# Designing a minibinder against a Fido domain-containing protein

The target is a Fido domain-containing protein from the Terrabacteria group.

Target sequence: MTDYKRRPNVAGGRETCAPEDVPREMGRLLSAYEARDEVSFADIVGFHHDLERIHPFQDGNGRVGRLVAFKECLRHGHVPFLIEDSKKAFYYRGLARWESEPGYLLDTCLDSQDSVAALMGAFRIPPLRLAVRRGLRQRDGRVRGPGFHTTPQCAAGIPGVSAAP

Starting binder: MTKEEAEKAVKKLGKALAKMVKDGTISKETAKEYKDKADQVLKDIDDMDSDEYTMEIMEIMLAVAKEQ

A model of the two together, with the target as the first chain:
């Protein structure tokens, strides 16, 4: 039950949604995402980008956004992505380029999925719910455009996540 | 993962870190930093839901795997 920001903020030096517009933009984002019956990995990445662009909380947007993406991947049977330090520059560049080159962020997140899958095997982490029942997972890198829709979940499913880098 | 699985994962990580120090892959100081982060997750584990602590442990494990 985190309140929306009351003062302007920035995301990596980029302008974000004005505080007075946040309820409307979050409402639009959540409604579009909830309308989807099937949610692809690309849809989750697109939602993640849109949430980070709005930057709706006064603090903790990065941590909340990544946690929501993690939970949504699990809920929809996808291997989640995790952004380790060596990928952070690519991740932030992908966020910045979303409007002109959405494949940049998508490729970064797909590469992270591969690393996470290898990690699960190497450490024998109990299986996450994977999309094995859905057949082959679609991996199309740059061919796929922005996610078509995104899923609302952040307020309901997020523990009291505080500020995080 | 369950809390028991998280404890096992952190124990396994500690063994991997010790081996990497012996092999010269990382310094003792670097291994301590990773181990301290993982131990802090276990210390705080009752304040997190299972997805949250799973994500944090996996992020540490991924960073350690990258050292190789």

All structures and binding changes here are computed rather than measured, reflecting how a predictive model rates each variant's interface.

## Helix 3 and the loop before it

What does D49M do to the starting design, our first reference? The binder's Asp49, in the loop before helix 3, forms a salt bridge with target Lys71. Predicted binding is sharply reduced, and no reliable bound arrangement emerges. Methionine is uncharged, so the lost pairing is the likely cause.

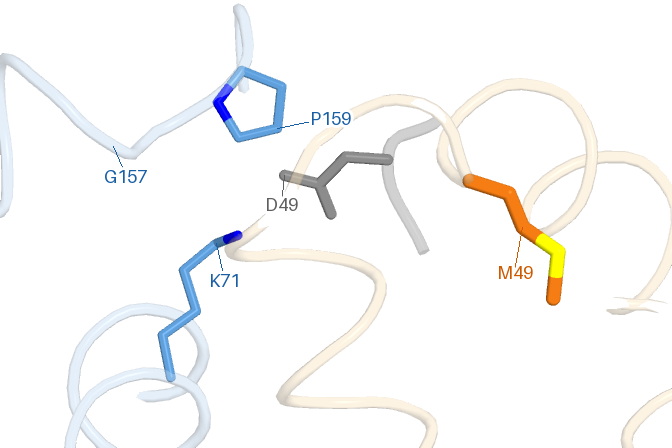
D49M laid onto the earlier pose near target Lys71, Gly157 and Pro159, with the old side chain gray, the new one orange and target residues blue. Each close-up shows one of several predicted models, with close polar atoms joined by dashes; the text goes by what most predictions agree on, which may be fewer bonds.

How does E52R/L62Y fare? In helix 3, Glu52 pairs with target Arg63 and touches Leu67, while Leu62 rests against target Leu82, Glu84 and Ser115. The combination is computed to be unfavorable. Tyr62 adds a hydrogen bond to Ser115, but Arg52 keeps only Leu67, and the binder loses packing against Phe70 and Ile125. Either the reversed charge or the bulky ring could be responsible.

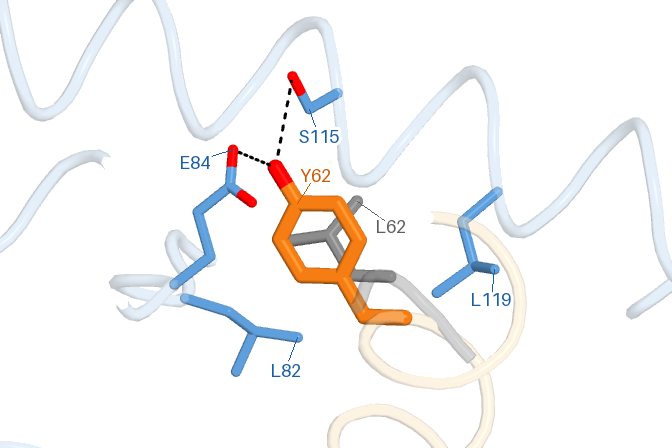
L62Y with target Leu82, Glu84, Ser115 and Leu119.

What about D51E/E56K? Binder Asp51 lies against target Phe70 and Lys71, forming a salt bridge with the lysine, and Glu56 pairs with target Arg63. Predicted binding is greatly reduced, with the binder's placement uncertain. Lys56 would face a like charge and Glu51 may be too long, but their effects cannot be separated.

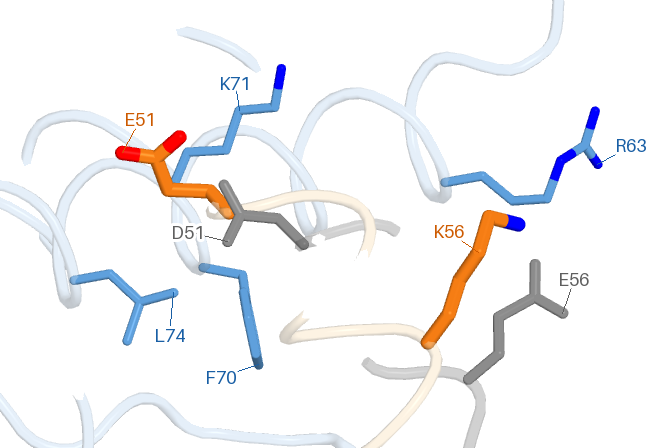
D51E/E56K with target Arg63, Phe70, Lys71 and Leu74.

## Helix 2 and the binder's C-terminal end

What happens with K37E/A65K? Neither Lys37 in helix 2 nor Ala65 in helix 3 has a steady contact with the target. The pair is computed to be favorable and becomes the reference. Lys65 reaches target Ala118 and Leu119, although binder Met58 loses Ile125. Lysine's long hydrocarbon stem plausibly covers more nonpolar surface, yet Glu37, still out of contact, may help indirectly.

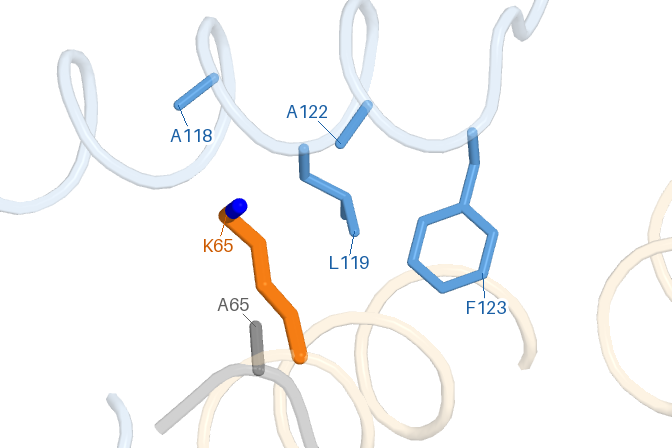
A65K with target Ala118, Leu119, Ala122 and Phe123.

Next door, what does K66E change? The binder's Lys66 touches target Glu84 and forms a salt bridge with it. Predicted binding is improved, and the substitution is carried forward. Glu66 still touches Glu84 and now hydrogen-bonds to the backbone of target Asp85 and Ser86, and to the Ser86 side chain. Among other gains, binder Met55 and Glu59 engage target Arg66. Backbone NH groups are good partners for a carboxylate, and these additions apparently outweigh the nearby negative charges of Glu84 and Asp85.

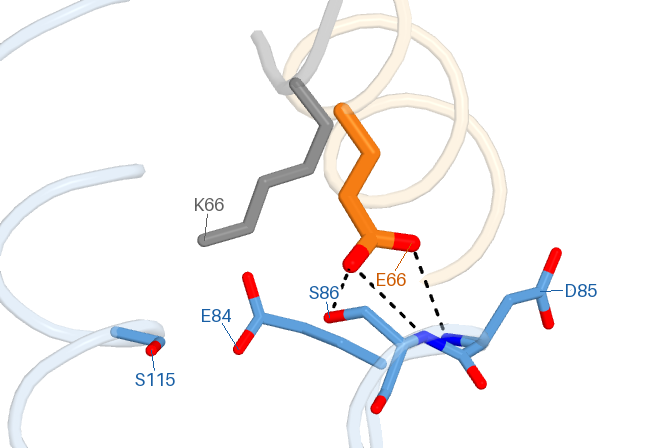
K66E with target Glu84, Asp85, Ser86 and Ser115.

## The middle of helix 3 and neighboring helix 1

Where does M55I/E59K lead? Binder Met55 lies across target Arg66, Leu67 and Phe70, while Glu59 pairs with that arginine and touches Leu82. The result is a large reduction in predicted binding. The binder shifts: both new residues touch Leu82, but neither reaches Arg66, and the bridge from Glu56 to target Arg63 breaks. Reversing a charge beside an arginine is a plausible cause, as is the shorter, branched isoleucine.

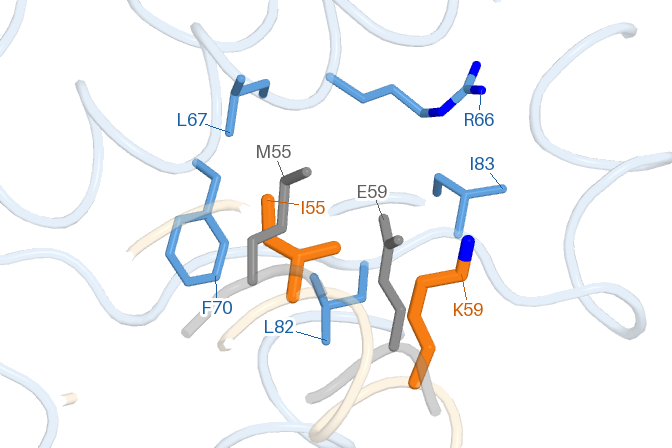
M55I/E59K with target Arg66, Leu67, Phe70, Leu82 and Ile83.

What is the effect of A9L/M61L? Ala9 in helix 1 has no lasting target contact, and Met61 in helix 3 meets target Leu119, Phe123 and Ile125. This design is computed to be favorable and takes over as the reference. Leu61 retains Leu119 and Phe123, while Leu9 reaches Phe123 and Ile125. Together, the leucines probably enclose this hydrophobic patch more fully.

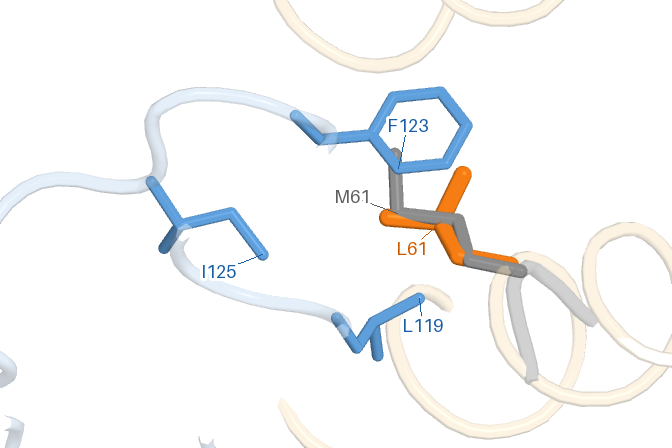
M61L with target Leu119, Phe123 and Ile125.

How does the interface respond to E5L/E66I? Glu5 in helix 1 only grazes target Pro126, while binder Glu66 touches Glu84 and hydrogen-bonds to Asp85 and Ser86. Predicted binding is heavily reduced. Leu5 settles against Pro126 and binder Asp51 gains a bridge to Arg129, but Ile66 keeps only the Glu84 contact. Isoleucine's inability to make side-chain hydrogen bonds is the likelier explanation, though Leu5 may contribute.

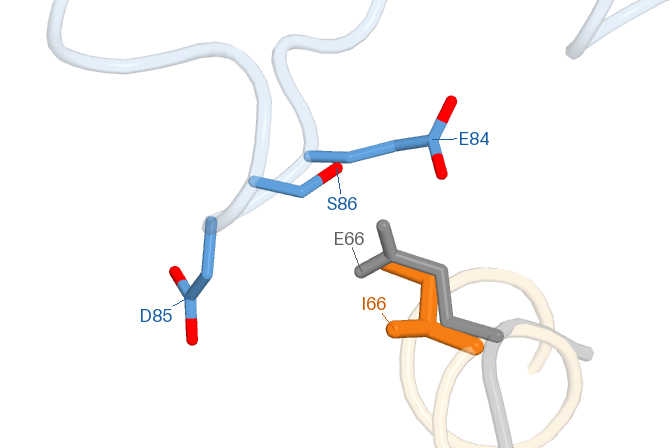
E66I with target Glu84, Asp85 and Ser86.

Does E7R make a difference? Glu7 sits in helix 1 without a consistent target partner. Predicted binding is essentially unchanged, so the reference stays. Arg7 finds no partner either, which probably explains why its charge matters little.

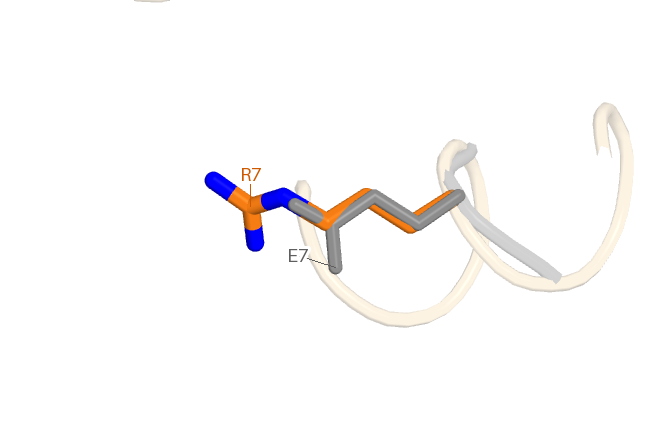
E7R, with no target residue close enough to be drawn.

## Around target Phe70 and Phe123

What comes of D51R/L62P? Binder Asp51 contacts target Phe70 and Lys71, and Leu62 now sits among target Leu82, Glu84, Ser115 and Leu119. The pair is computed to be strongly unfavorable, leaving no dependable model of the complex. Arginine would repel Lys71 and proline tends to disrupt helices, so either could suffice.

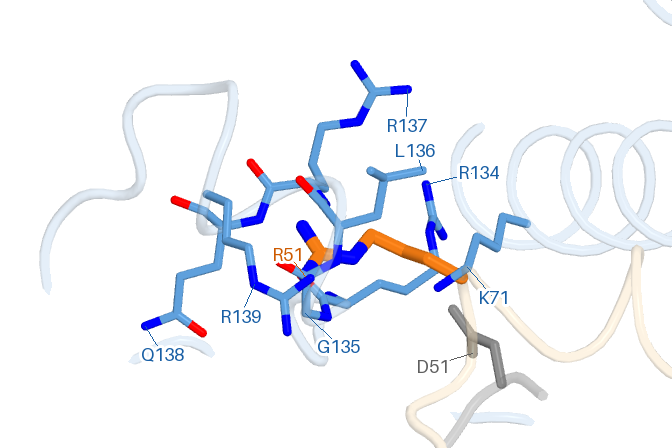
D51R laid onto the earlier pose, with target Lys71 and Arg134 through Arg139.

What about K12G? Lys12 in helix 1 donates a hydrogen bond to the backbone of target Phe123. Predicted binding stays about the same, and lysine is retained. Gly12 makes no steady contact, suggesting that this lone bond contributes little.

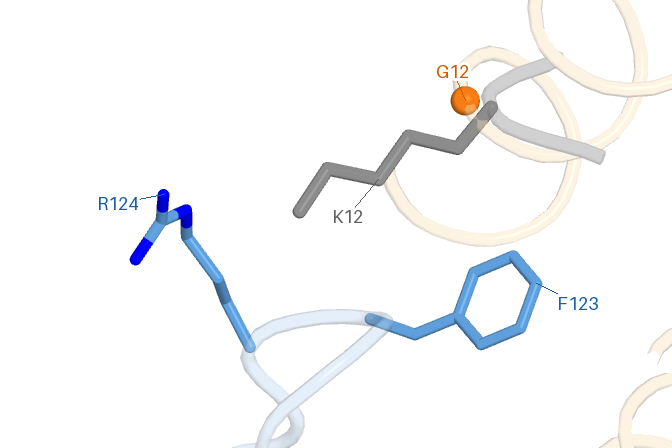
K12G with target Phe123 and Arg124.

How does T54I compare with the reference? Thr54 in helix 3 leans on target Phe70. Predicted binding is again roughly unchanged, and threonine stays. Ile54 touches the same ring and gains no other partner, so either branched side chain seems adequate.

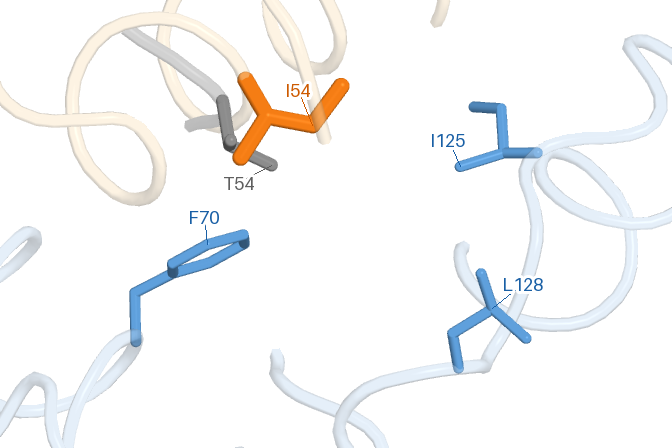
T54I with target Phe70, Ile125 and Leu128.

What does A16Q/D51Q do? Ala16 in helix 1 has no steady target contact here, while Asp51 touches Phe70 and pairs with Lys71. Predicted binding is much reduced, and the binder cannot be placed with confidence. Neutral glutamine cannot keep the salt bridge, although the added bulk at position 16 could also interfere.

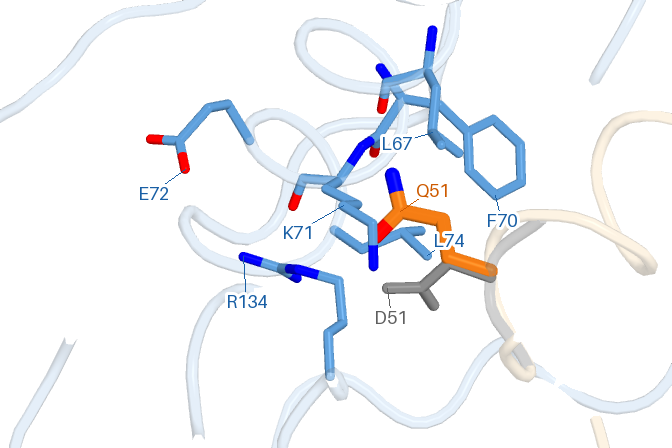
D51Q laid onto the earlier pose, with target Leu67, Phe70, Lys71, Glu72, Leu74 and Arg134.

And E56H/L61V? Binder Glu56 pairs with target Arg63, and Leu61 covers target Leu119 and Phe123. This design is computed to be very unfavorable, with no trustworthy binding geometry. Histidine removes the negative charge, while valine is shorter and less suited to a helix, so both may play a part.

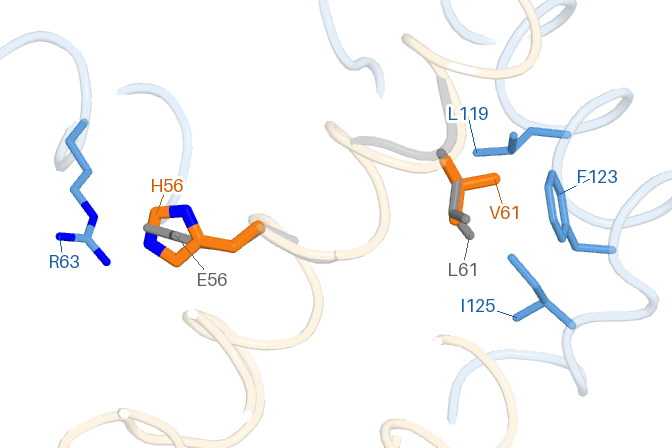
E56H/L61V laid onto the earlier pose, with target Arg63, Leu119, Phe123 and Ile125.

What follows from D49I/M55W? The binder's Asp49 bridges to target Lys71, and its Met55 spans target Arg66, Leu67 and Phe70. Predicted binding is steeply reduced, and the bound position is again unresolved. Tryptophan may crowd the site, but the D49M result suggests that losing the aspartate could be enough.

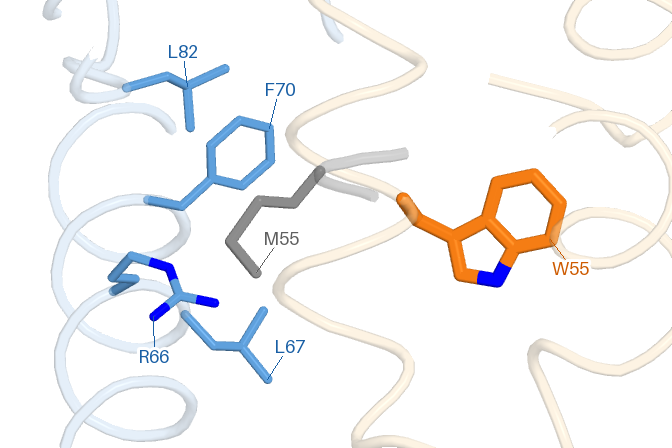
M55W laid onto the earlier pose, with target Arg66, Leu67, Phe70 and Leu82.

## Contacts near target Arg124 and Arg63

What does K12R do at the helix 1 position that hydrogen-bonds to the backbone of target Phe123? Predicted binding is improved, making this the reference. Arg12 bonds to the backbone of both Phe123 and Arg124, despite the latter's positive charge. Since glycine and lysine perform alike here, the gain probably comes from arginine's broad guanidinium group bridging neighboring carbonyls.

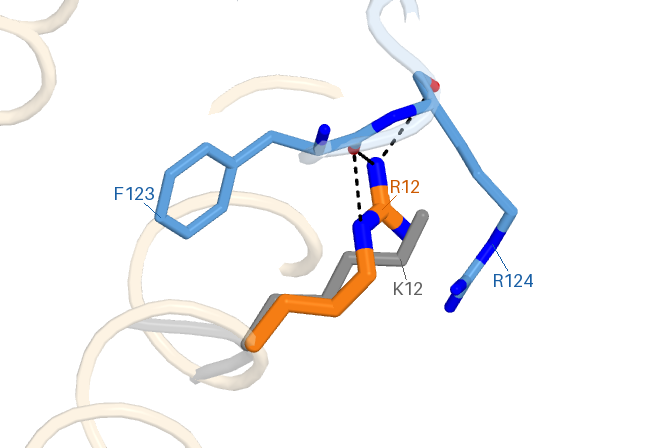
K12R with target Phe123 and Arg124.

How does E52W turn out? Binder Glu52 lies against target Arg63 and Leu67 and forms a salt bridge with the arginine. Predicted binding is about level, so glutamate remains. Trp52 gives up Arg63, keeps Leu67 and reaches target Pro152, and that new packing may offset the lost bridge.

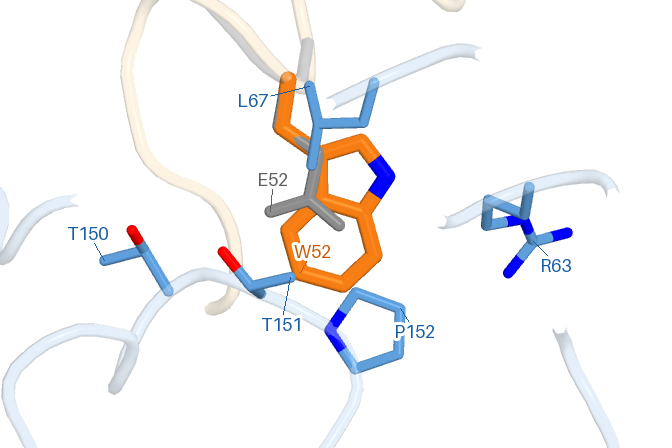
E52W with the old binder laid onto the new pose, showing target Arg63, Leu67, Thr150, Thr151 and Pro152.

What if the same glutamate, with its Arg63 and Leu67 contacts, is replaced through E52I? The substitution is computed to be unfavorable. Ile52 touches only Leu67, while binder Asp51 loses target Phe70 and Met55 loses target Arg66. Like the earlier arginine, isoleucine seems to give up the bridge without tryptophan's compensating contact.

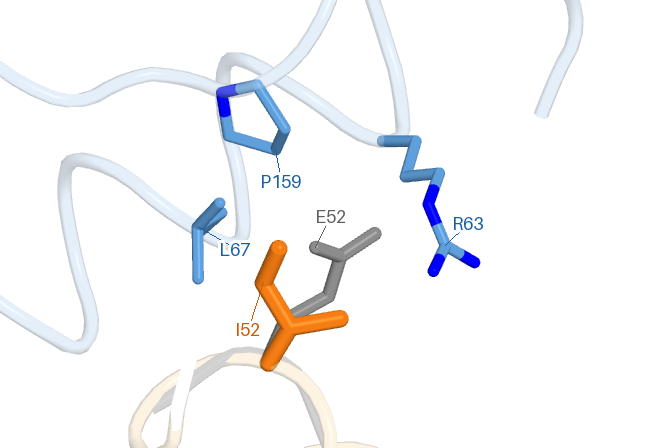
E52I with target Arg63, Leu67 and Pro159.

What does L9M do in helix 1, where Leu9 sits against target Phe123 and Ile125? Predicted binding is reduced. Met9 touches the same residues, so its own contacts do not explain the drop. However, binder Arg12 loses its bond to Arg124 and Ala16 loses a contact with Phe123, hinting that leucine positions the helix better.

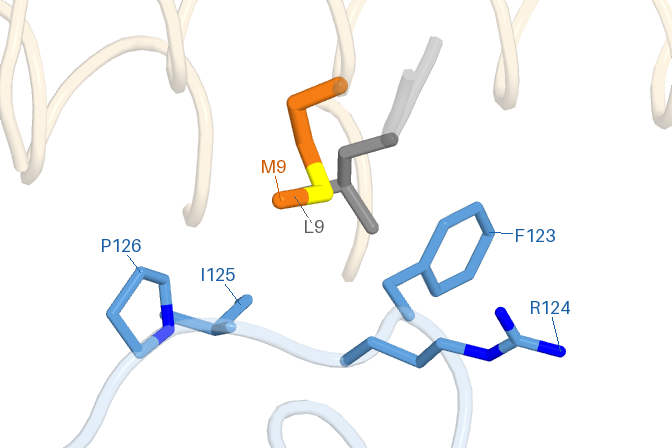
L9M with target Phe123, Arg124, Ile125 and Pro126.

## The whole interface

The best design carries A9L/K12R/K37E/M61L/A65K/K66E. Its predicted binding is greatly improved over the start, and its interface is modelled with confidence.

Final binder: MTKEEAEKLVKRLGKALAKMVKDGTISKETAKEYKDEADQVLKDIDDMDSDEYTMEIMEILLAVKEEQ

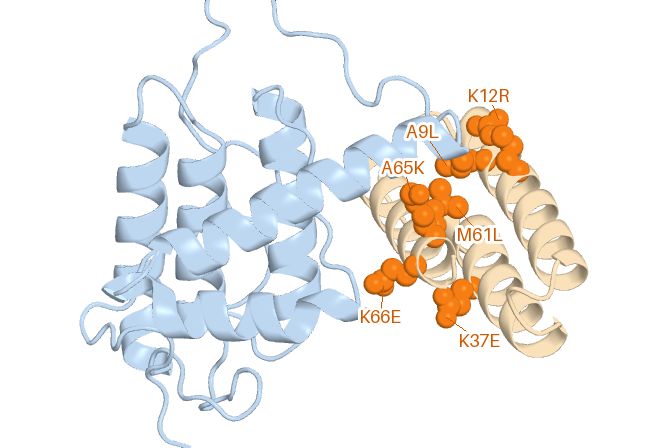
The final complex, with the target pale blue, the binder pale orange and the side chains that differ from the start as orange spheres.

The predictions favor acidic side chains facing the target's basic patch: binder Asp49 and Asp51 at Lys71, Glu52 and Glu56 at Arg63, and Glu59 at Arg66. Asp49 has the clearest individual support. Every design altering 51, 56 or 59 also suffers, though each carries a second substitution. Position 52 tolerates tryptophan, but isoleucine is disfavored.

Beside these charges, the models favor a hydrophobic face. Binder Met55, Met58 and Leu62 cover the surface around target Phe70, Leu82 and Leu119, while Leu9 and Leu61 meet Phe123 and the stem of Lys65 reaches Ala118 and Leu119. Leucine is preferred to methionine at 9, whereas positions 7 and 54 are indifferent to the substitutions tried.

At the edges, the predictions favor side chains that hydrogen-bond to the target's backbone, even near a like charge: Arg12 at Phe123 and Arg124, and Glu66 at Asp85 and Ser86. They argue against stripping away those bonds, neutralizing or reversing the acidic patch and, more tentatively, placing proline or much larger or smaller residues in the hydrophobic face of helix 3.